The target is an archaeal toxin of the PemK/MazF family, from a type II toxin-antitoxin system of Halobacteria.

Target sequence: MKYDRGDIVSLDDPYGNDKTRSAVVISDGRRPKHEDGTIRYNVVMLTSQVDEFGEHDWTQTLDATGDTVSGDSLLSDSVVEPWGTYVVREKNLTGPHAQLTDNGMKKVARSLANLVLR

The site combines a strand running from Thr85 to Arg89, loops bearing Tyr15, His56, Trp58 and Trp83, and nearby helical residues including Phe53 and Leu115. The binder, an 86-residue minibinder, meets it with an N-terminal loop and two helices.

Starting binder sequence: MDIDDATKEDRKRMKKVHDLIFKMLSVQKKIRKKRPSSEKLREMGFDFILQAFNFLNYNPSDEKAFKEVMKLGEKAVKLAEKELKQ

Here is the predicted structure of the unmutated complex.
């Protein structure tokens, strides 16, 4: 497996726009192998529009250097989009570009929990 | 859902829902600059976001589900816009 939980990756925009989006890998090696034998990951999308979206109960803001491991950085501070959770084939991901700290991953988990717990 | 298996038509429906989420959140941010959002708006917003999560993850090819989530989202945006004007 090329990617680990907490890796920052990029993929084609899920919504059909002609652009690349960043995401966090949230799955690990415990995910059952797909029936077709391909390697796939669960990811959660990020947006750099922090000024618009960083103050909602169900979002969390990742600090580009404070929430990544030493020597890594996001391109910019980013907001977790918990509604944007997808499965993606390994070959359609690019990276890893950075890795989140444990604290960064706790922010991702909080965003997902806040969505489903209300 | 496996996003790599989404059809072009699936992605069009997903885009509409995603854009409506961002519109609602943008209006709510403008309200919060003046005052806390009302309980009714927060509840309707949560209901829309949860239904949108379900649609985007499981049902993007389901036309009935699409119409239902869009209706709820348009209602949430309309409420937010009304509240912004108060």
């Amino acid at each position: 497996m090329k990617y680990d939980r907490g890796d920052i990756v990029s993929l084609d925009d899920p919504y059909g726009n002609d652009k690349t989006r960043s995401a966090v890998v949230i799955s690990d090696g415990r995910r059952p192998k797909h029936e077709d034998g391909t390697i796939r990951y669960n990811v959660v999308m990020l947006t750099s529009q922090v000024d618009e979206f960083g103050e909602h109960d169900w979002t969390q803001t990742l600090d580009a250097t404070g929430d990544t491991v030493s020597g890594d950085s996001l391109l910019s501070d980013s907001v977790v989009e918990p509604w944007g959770t997808y499965v993606v084939r390994e070959k359609n991901l690019t990276g890893p570009h950075a890795q989140l700290t444990d604290n960064g991953m706790k922010k991702v988990a909080r965003s997902l929990a806040n969505l489903v717990l209300r | 859902m496996d996003i790599d298996d989404a059809t072009k038509e699936d992605r069009k429906r997903m885009k509409k829902v995603h854009d409506l989420i961002f519109k609602m959140l943008s209006v709510q941010k403008k309200i919060r600059k003046k005052r806390p959002s009302s309980e009714k708006l927060r509840e309707m917003g949560f209901d829309f976001i949860l239904q949108a999560f379900n649609f985007l993850n499981y049902n993007p090819s389901d036309e009935k589900a699409f119409k239902e989530v869009m209706k709820l989202g348009e209602k949430a945006v309309k409420l937010a816009e009304k509240e912004l004007k108060q």

Every structure here is a prediction, and every outcome is computed from those structures, with nothing measured. All edits are to the binder, and each mutant is compared with the baseline, the best design up to that point.

## Mutant 1

Changing aspartate 2 to methionine and arginine 32 to leucine leaves the rank about the same. In the N-terminal loop, Met2 replaces salt bridges to target Arg40 and Arg89 with packing. In helix 1, Leu32 gives up hydrogen bonds to target Glu55 and His56. These polar links appear dispensable.

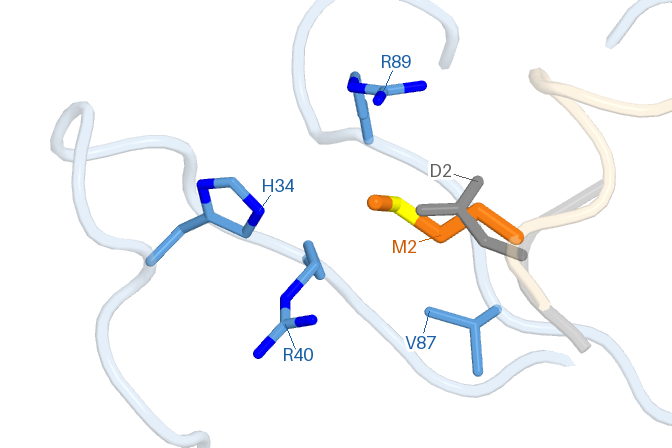
Aspartate 2 to methionine near target Arg40, Val87 and Arg89, with the old side chain gray, the new one orange and target residues blue. Dashes in these pictures mark polar contacts in a single prediction; some don't hold up in repeat predictions, and the text doesn't count them.

## Mutant 2

With methionine 1 to tyrosine and isoleucine 3 to arginine, the mutant ranks far lower and cannot be placed reliably. Both original residues form backbone hydrogen bonds with target Val87, and Ile3 lies against target Pro14, Tyr86 and Val88. A charge may fit poorly among these largely nonpolar neighbors.

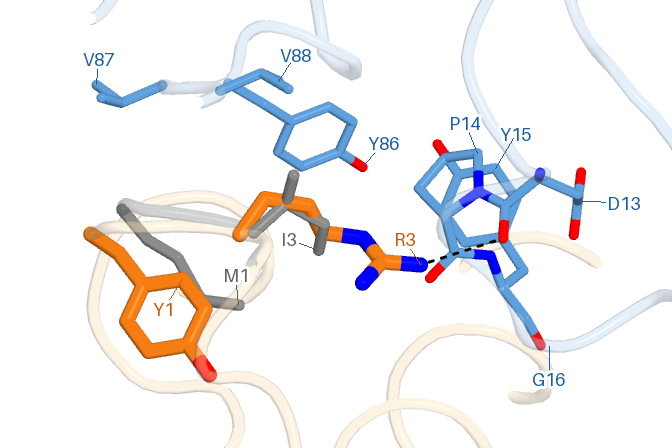
Methionine 1 to tyrosine and isoleucine 3 to arginine, with target Pro14, Tyr86, Val87 and Val88.

## Mutant 3

Two helix 2 edits, aspartate 47 to serine and leucine 56 to methionine, make little difference. Ser47 loses the salt bridge to target Arg118, while Met56, still hydrophobic, keeps the contact with target Trp83.

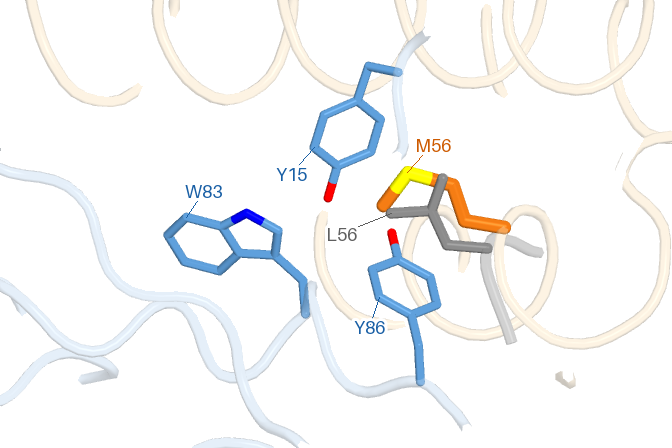
Leucine 56 to methionine beside target Tyr15, Trp83 and Tyr86.

## Mutant 4

Arginine 11 to lysine with arginine 32 to methionine ranks level with the baseline. In helix 1, Lys11 stays against target Gly16 but drops the hydrogen bond to the target's Pro14 backbone. Met32 only grazes target Glu55 and His56, again suggesting that arginine is optional there.

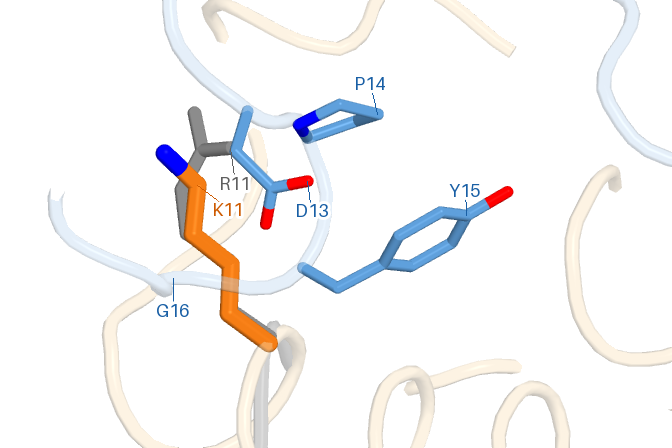
Arginine 11 to lysine beside target Pro14, Tyr15 and Gly16.

## Mutant 5

Leucine 25 to isoleucine plus leucine 56 to arginine is inferior by the score. In helix 1, Ile25 retains target Phe53, His56 and Trp83 as neighbors but loses Trp58, perhaps because it branches closer to the backbone. Arg56 adds hydrogen bonds to target Tyr15 and Trp83, while binder His18 loses its bond to target Glu81. Either edit could be responsible.

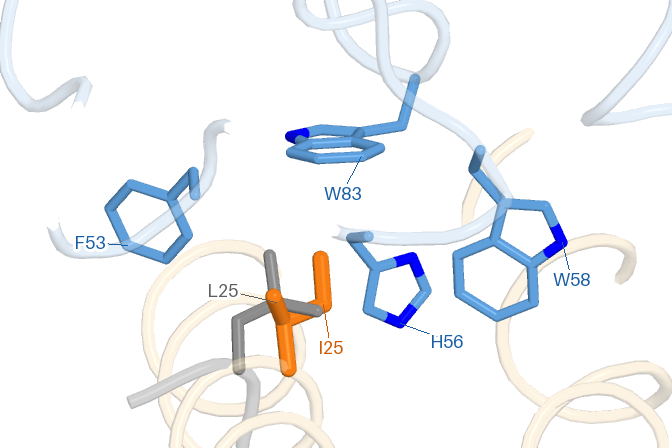
Leucine 25 to isoleucine among target Phe53, His56, Trp58 and Trp83.

## Mutant 6

Combining isoleucine 3 to arginine with phenylalanine 22 to tryptophan ranks far lower, leaving the binder's placement uncertain. Arg3 recurs from mutant 2, which makes it a suspect, though it is never tested alone. In helix 1, tryptophan could also crowd the space Phe22 fills against target Phe53, Glu81 and Trp83.

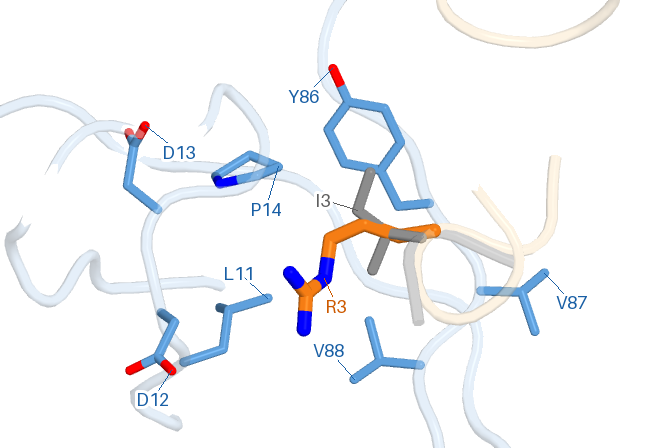
Isoleucine 3 to arginine near target Pro14, Tyr86, Val87 and Val88.

## Mutant 7

The mutant carrying histidine 18 to aspartate and phenylalanine 53 to leucine ranks lower. In helix 1, His18 hydrogen-bonds to target Glu81, whereas Asp18 bonds to target Trp83 and sets a like charge beside that glutamate. Repulsion is a plausible cause, since Leu53 in helix 2 preserves the contacts with target Trp83 and Leu115.

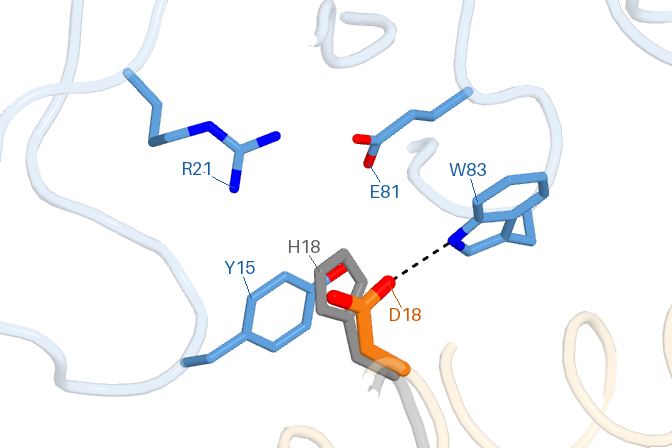
Histidine 18 to aspartate near target Tyr15, Glu81 and Trp83.

## Mutant 8

Aspartate 4 to proline with leucine 25 to methionine is greatly inferior by the score, and no dependable complex emerges. Proline cannot reproduce Asp4's salt bridge to target Arg89 or its hydrogen bond to target Asn92, and it constrains the loop. Met25 may also fit its aromatic surroundings less well.

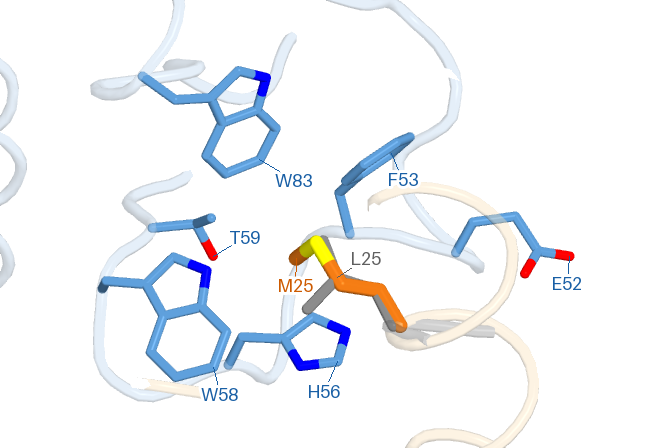
Leucine 25 to methionine among target Phe53, His56, Trp58 and Trp83.

## Mutant 9

Serine 37 to tyrosine and phenylalanine 46 to alanine together rank higher, and both enter the baseline. From the loop between the helices, Tyr37 hydrogen-bonds to target Asp57, where serine had no lasting contact. In helix 2, Ala46 keeps target Trp58 and adds Arg118, which binder Arg42 and Glu43 now hydrogen-bond to as well. Less bulk may let the helix approach more closely, but neither edit is isolated.

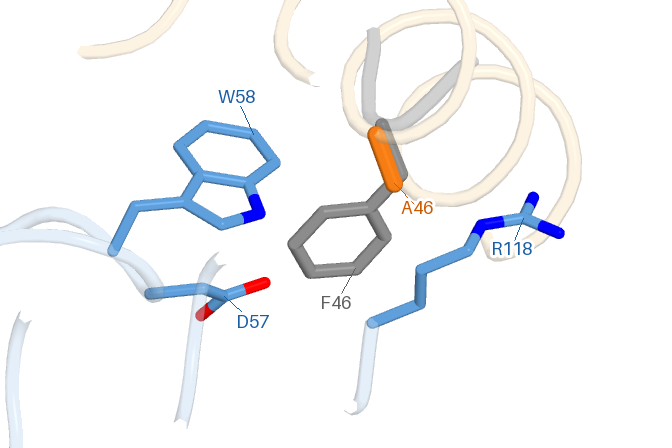
Phenylalanine 46 to alanine near target Asp57, Trp58 and Arg118.

## Mutant 10

On its own, phenylalanine 53 to histidine is superior by the score and is carried forward. The smaller, more polar ring meets the same target residues, Trp83 and Leu115, while binder Glu43 loses its hydrogen bond to target Arg118. The contacts do not explain the gain.

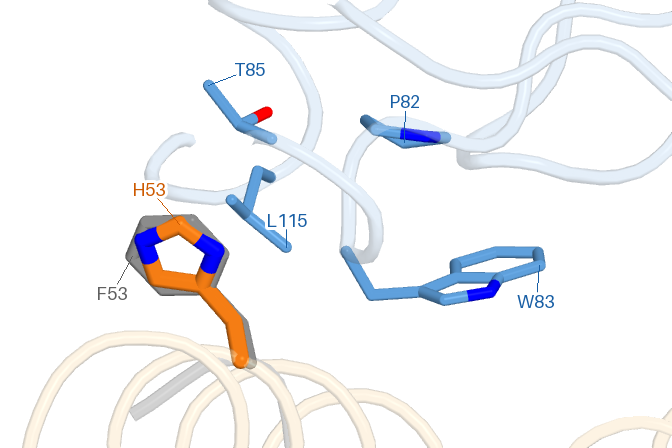
Phenylalanine 53 to histidine beside target Pro82, Trp83, Thr85 and Leu115.

## Mutant 11

The rank holds steady after methionine 1 to glutamine. The backbone hydrogen bond to target Val87 fades to a marginal contact, so the chain's first residue seems to contribute little.

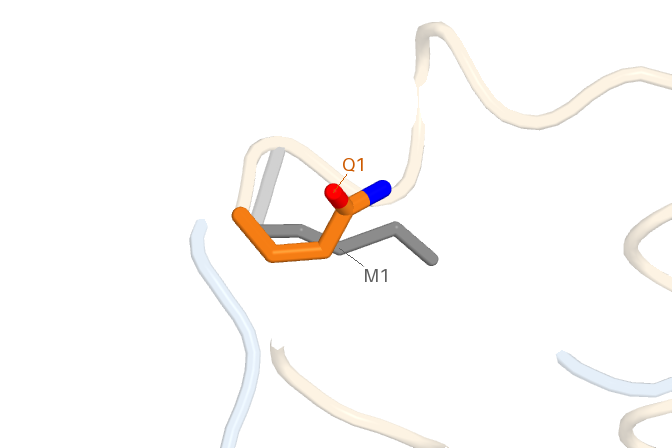
Methionine 1 to glutamine, with no target residue near enough to draw.

## Mutant 12

Aspartate 2 to glutamate paired with alanine 46 to leucine ranks below the baseline. Glu2 preserves the salt bridges to target Arg40 and Arg89. Leu46 keeps target Trp58 but loses Arg118, and binder Met24 and Tyr37 lose contact with target Trp58 and Asp57, respectively. The larger side chain may push these surfaces apart.

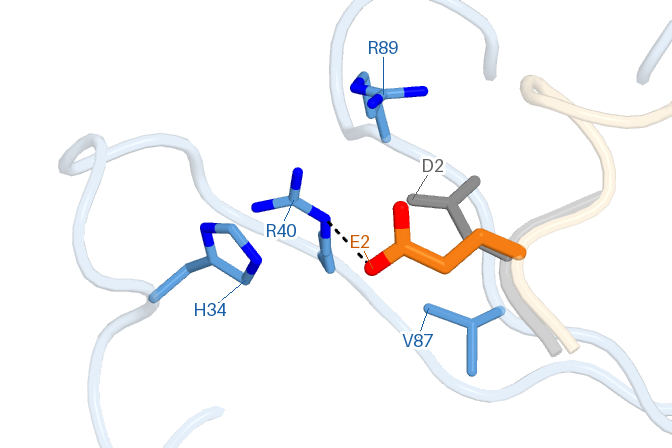
Aspartate 2 to glutamate near target Arg40, Val87 and Arg89.

## Mutant 13

Aspartate 2 to leucine is roughly equal by the score. Leu2 rests against target Arg40, Val87, Val88 and Arg89, and this broader packing may offset the lost salt bridges.

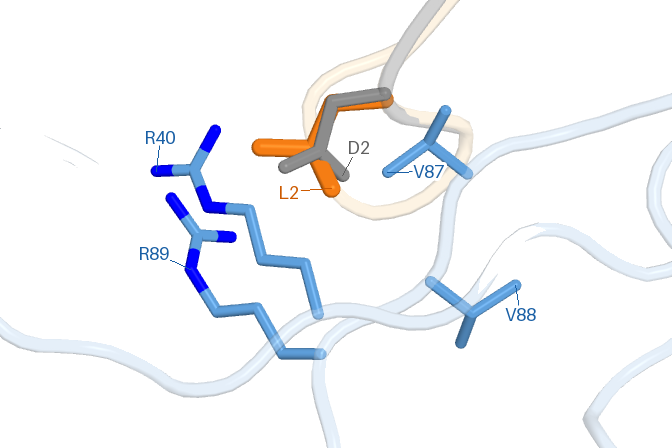
Aspartate 2 to leucine with target Arg40, Val87, Val88 and Arg89.

## Mutant 14

A single edit, leucine 25 to histidine, lowers the rank. His25 keeps all of leucine's aromatic neighbors and even hydrogen-bonds to target Trp58, but binder His18 and Phe22 both lose target Glu81. A flat, polar ring may seat helix 1 less well than leucine does.

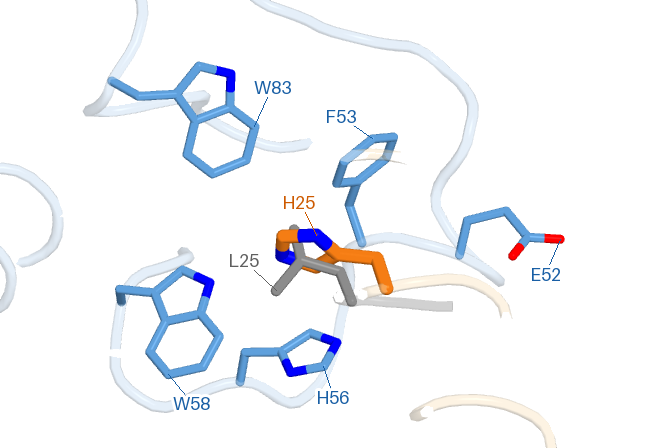
Leucine 25 to histidine among target Phe53, His56, Trp58 and Trp83.

## Mutant 15

Tested alone, aspartate 2 to glutamate leaves the rank essentially unchanged. The longer acid still pairs with target Arg40 and Arg89. This points to Leu46 as the source of the decline in mutant 12.

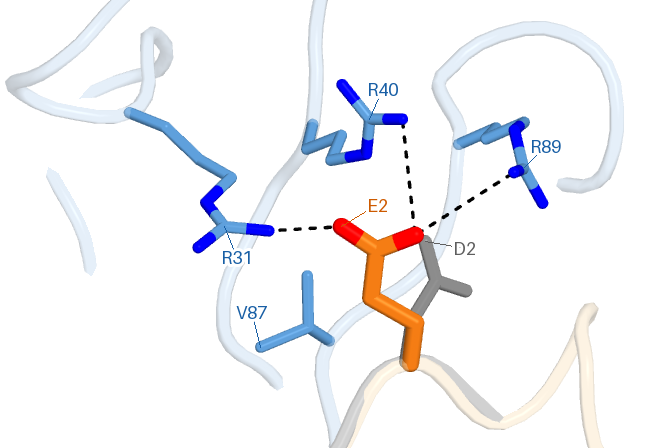
Aspartate 2 to glutamate beside target Arg31, Arg40, Val87 and Arg89.

## Mutant 16

With glutamine 28 to leucine and glutamate 39 to serine, the mutant ranks higher and becomes the baseline. In helix 1, Gln28 only brushes target His56 and Trp58, whereas Leu28 settles against the Trp58 ring. Position 39 in helix 2 has no stable contact before or after, so hydrophobic packing is the likelier, though untested, cause. The gain comes despite binder Tyr37 losing its bond to target Asp57.

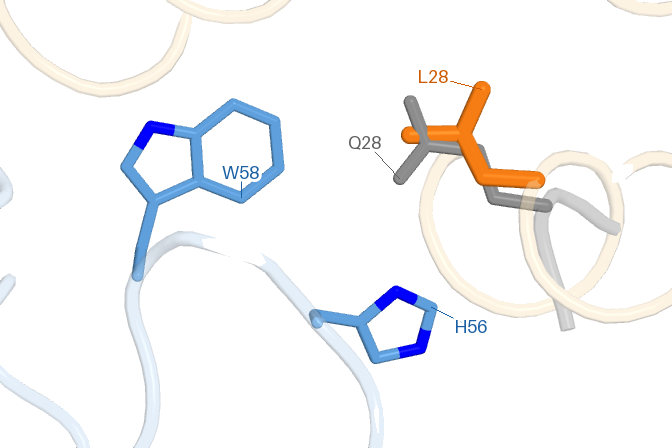
Glutamine 28 to leucine beside target His56 and Trp58.

## Mutant 17

Aspartate 5 to asparagine with isoleucine 21 to tyrosine falls far below the baseline, with no trustworthy binding arrangement. Asn5 lacks the charge for the loop's salt bridge to target Arg89. In helix 1, tyrosine may be too large where Ile21 meets target Trp83. The two effects cannot be separated.

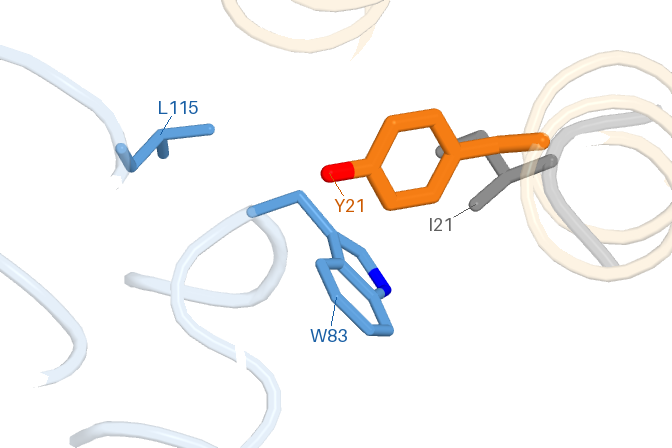
Isoleucine 21 to tyrosine near target Trp83 and Leu115.

## Mutant 18

Histidine 18 to asparagine and phenylalanine 22 to methionine rank alongside the baseline. Met22 retains the contacts with target Phe53, Glu81 and Trp83. Asn18 switches its hydrogen bond from target Glu81 to Trp83, as Asp18 does, but carries no charge, which supports repulsion as the explanation for mutant 7.

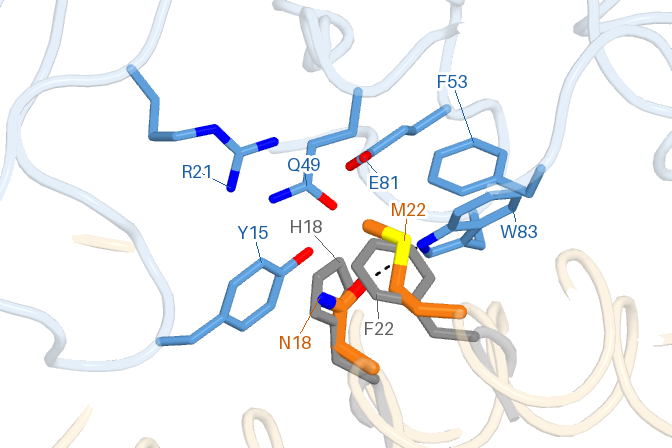
Histidine 18 to asparagine and phenylalanine 22 to methionine, with target Tyr15, Phe53, Glu81 and Trp83.

## The final design

Mutant 16 is the best overall, ranking far higher than the start with a confidently predicted interface. It carries Leu28, Tyr37, Ser39, Ala46 and His53.

Final binder sequence: MDIDDATKEDRKRMKKVHDLIFKMLSVLKKIRKKRPYSSKLREMGADFILQAHNFLNYNPSDEKAFKEVMKLGEKAVKLAEKELKQ

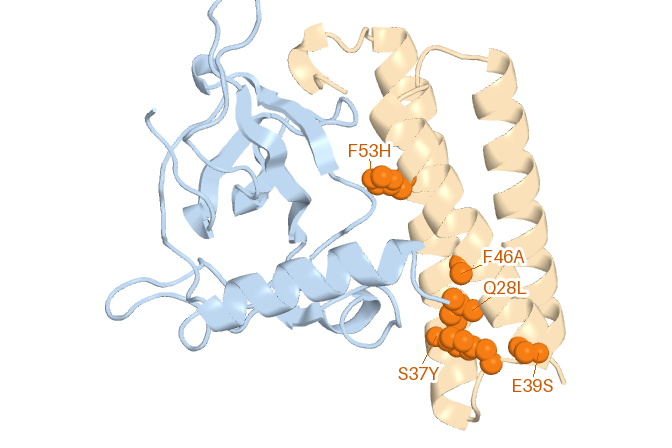
The final complex, with the target pale blue, the binder pale orange and the edited side chains as orange spheres.

## What the target wants

The predictions favor nonpolar coverage of target Trp58 and Trp83. Binder Ile21, Phe22, Met24, Leu25, Leu28, Ile49 and Leu56 supply it, with methionine tolerated at 22 and 56. Shape appears to matter, as every mutant replacing Leu25 ranks lower. In helix 2, the models prefer a small residue at 46 and histidine over phenylalanine at 53.

Along the target's strand, the predictions favor keeping hydrophobic Ile3 in the binder, with its backbone paired to target Val87, and acidic Asp4 and Asp5 facing target Arg89. This evidence comes from paired edits. Binder positions 1, 2, 11, 32 and 47 are more forgiving.

The models suggest avoiding an acid at binder position 18, beside target Glu81, and leucine at 46. Arginine at 3 or 56, proline at 4 and larger rings at 21 or 22 are also suspect, although none is tested alone. An added hydrogen bond does not by itself improve predicted binding.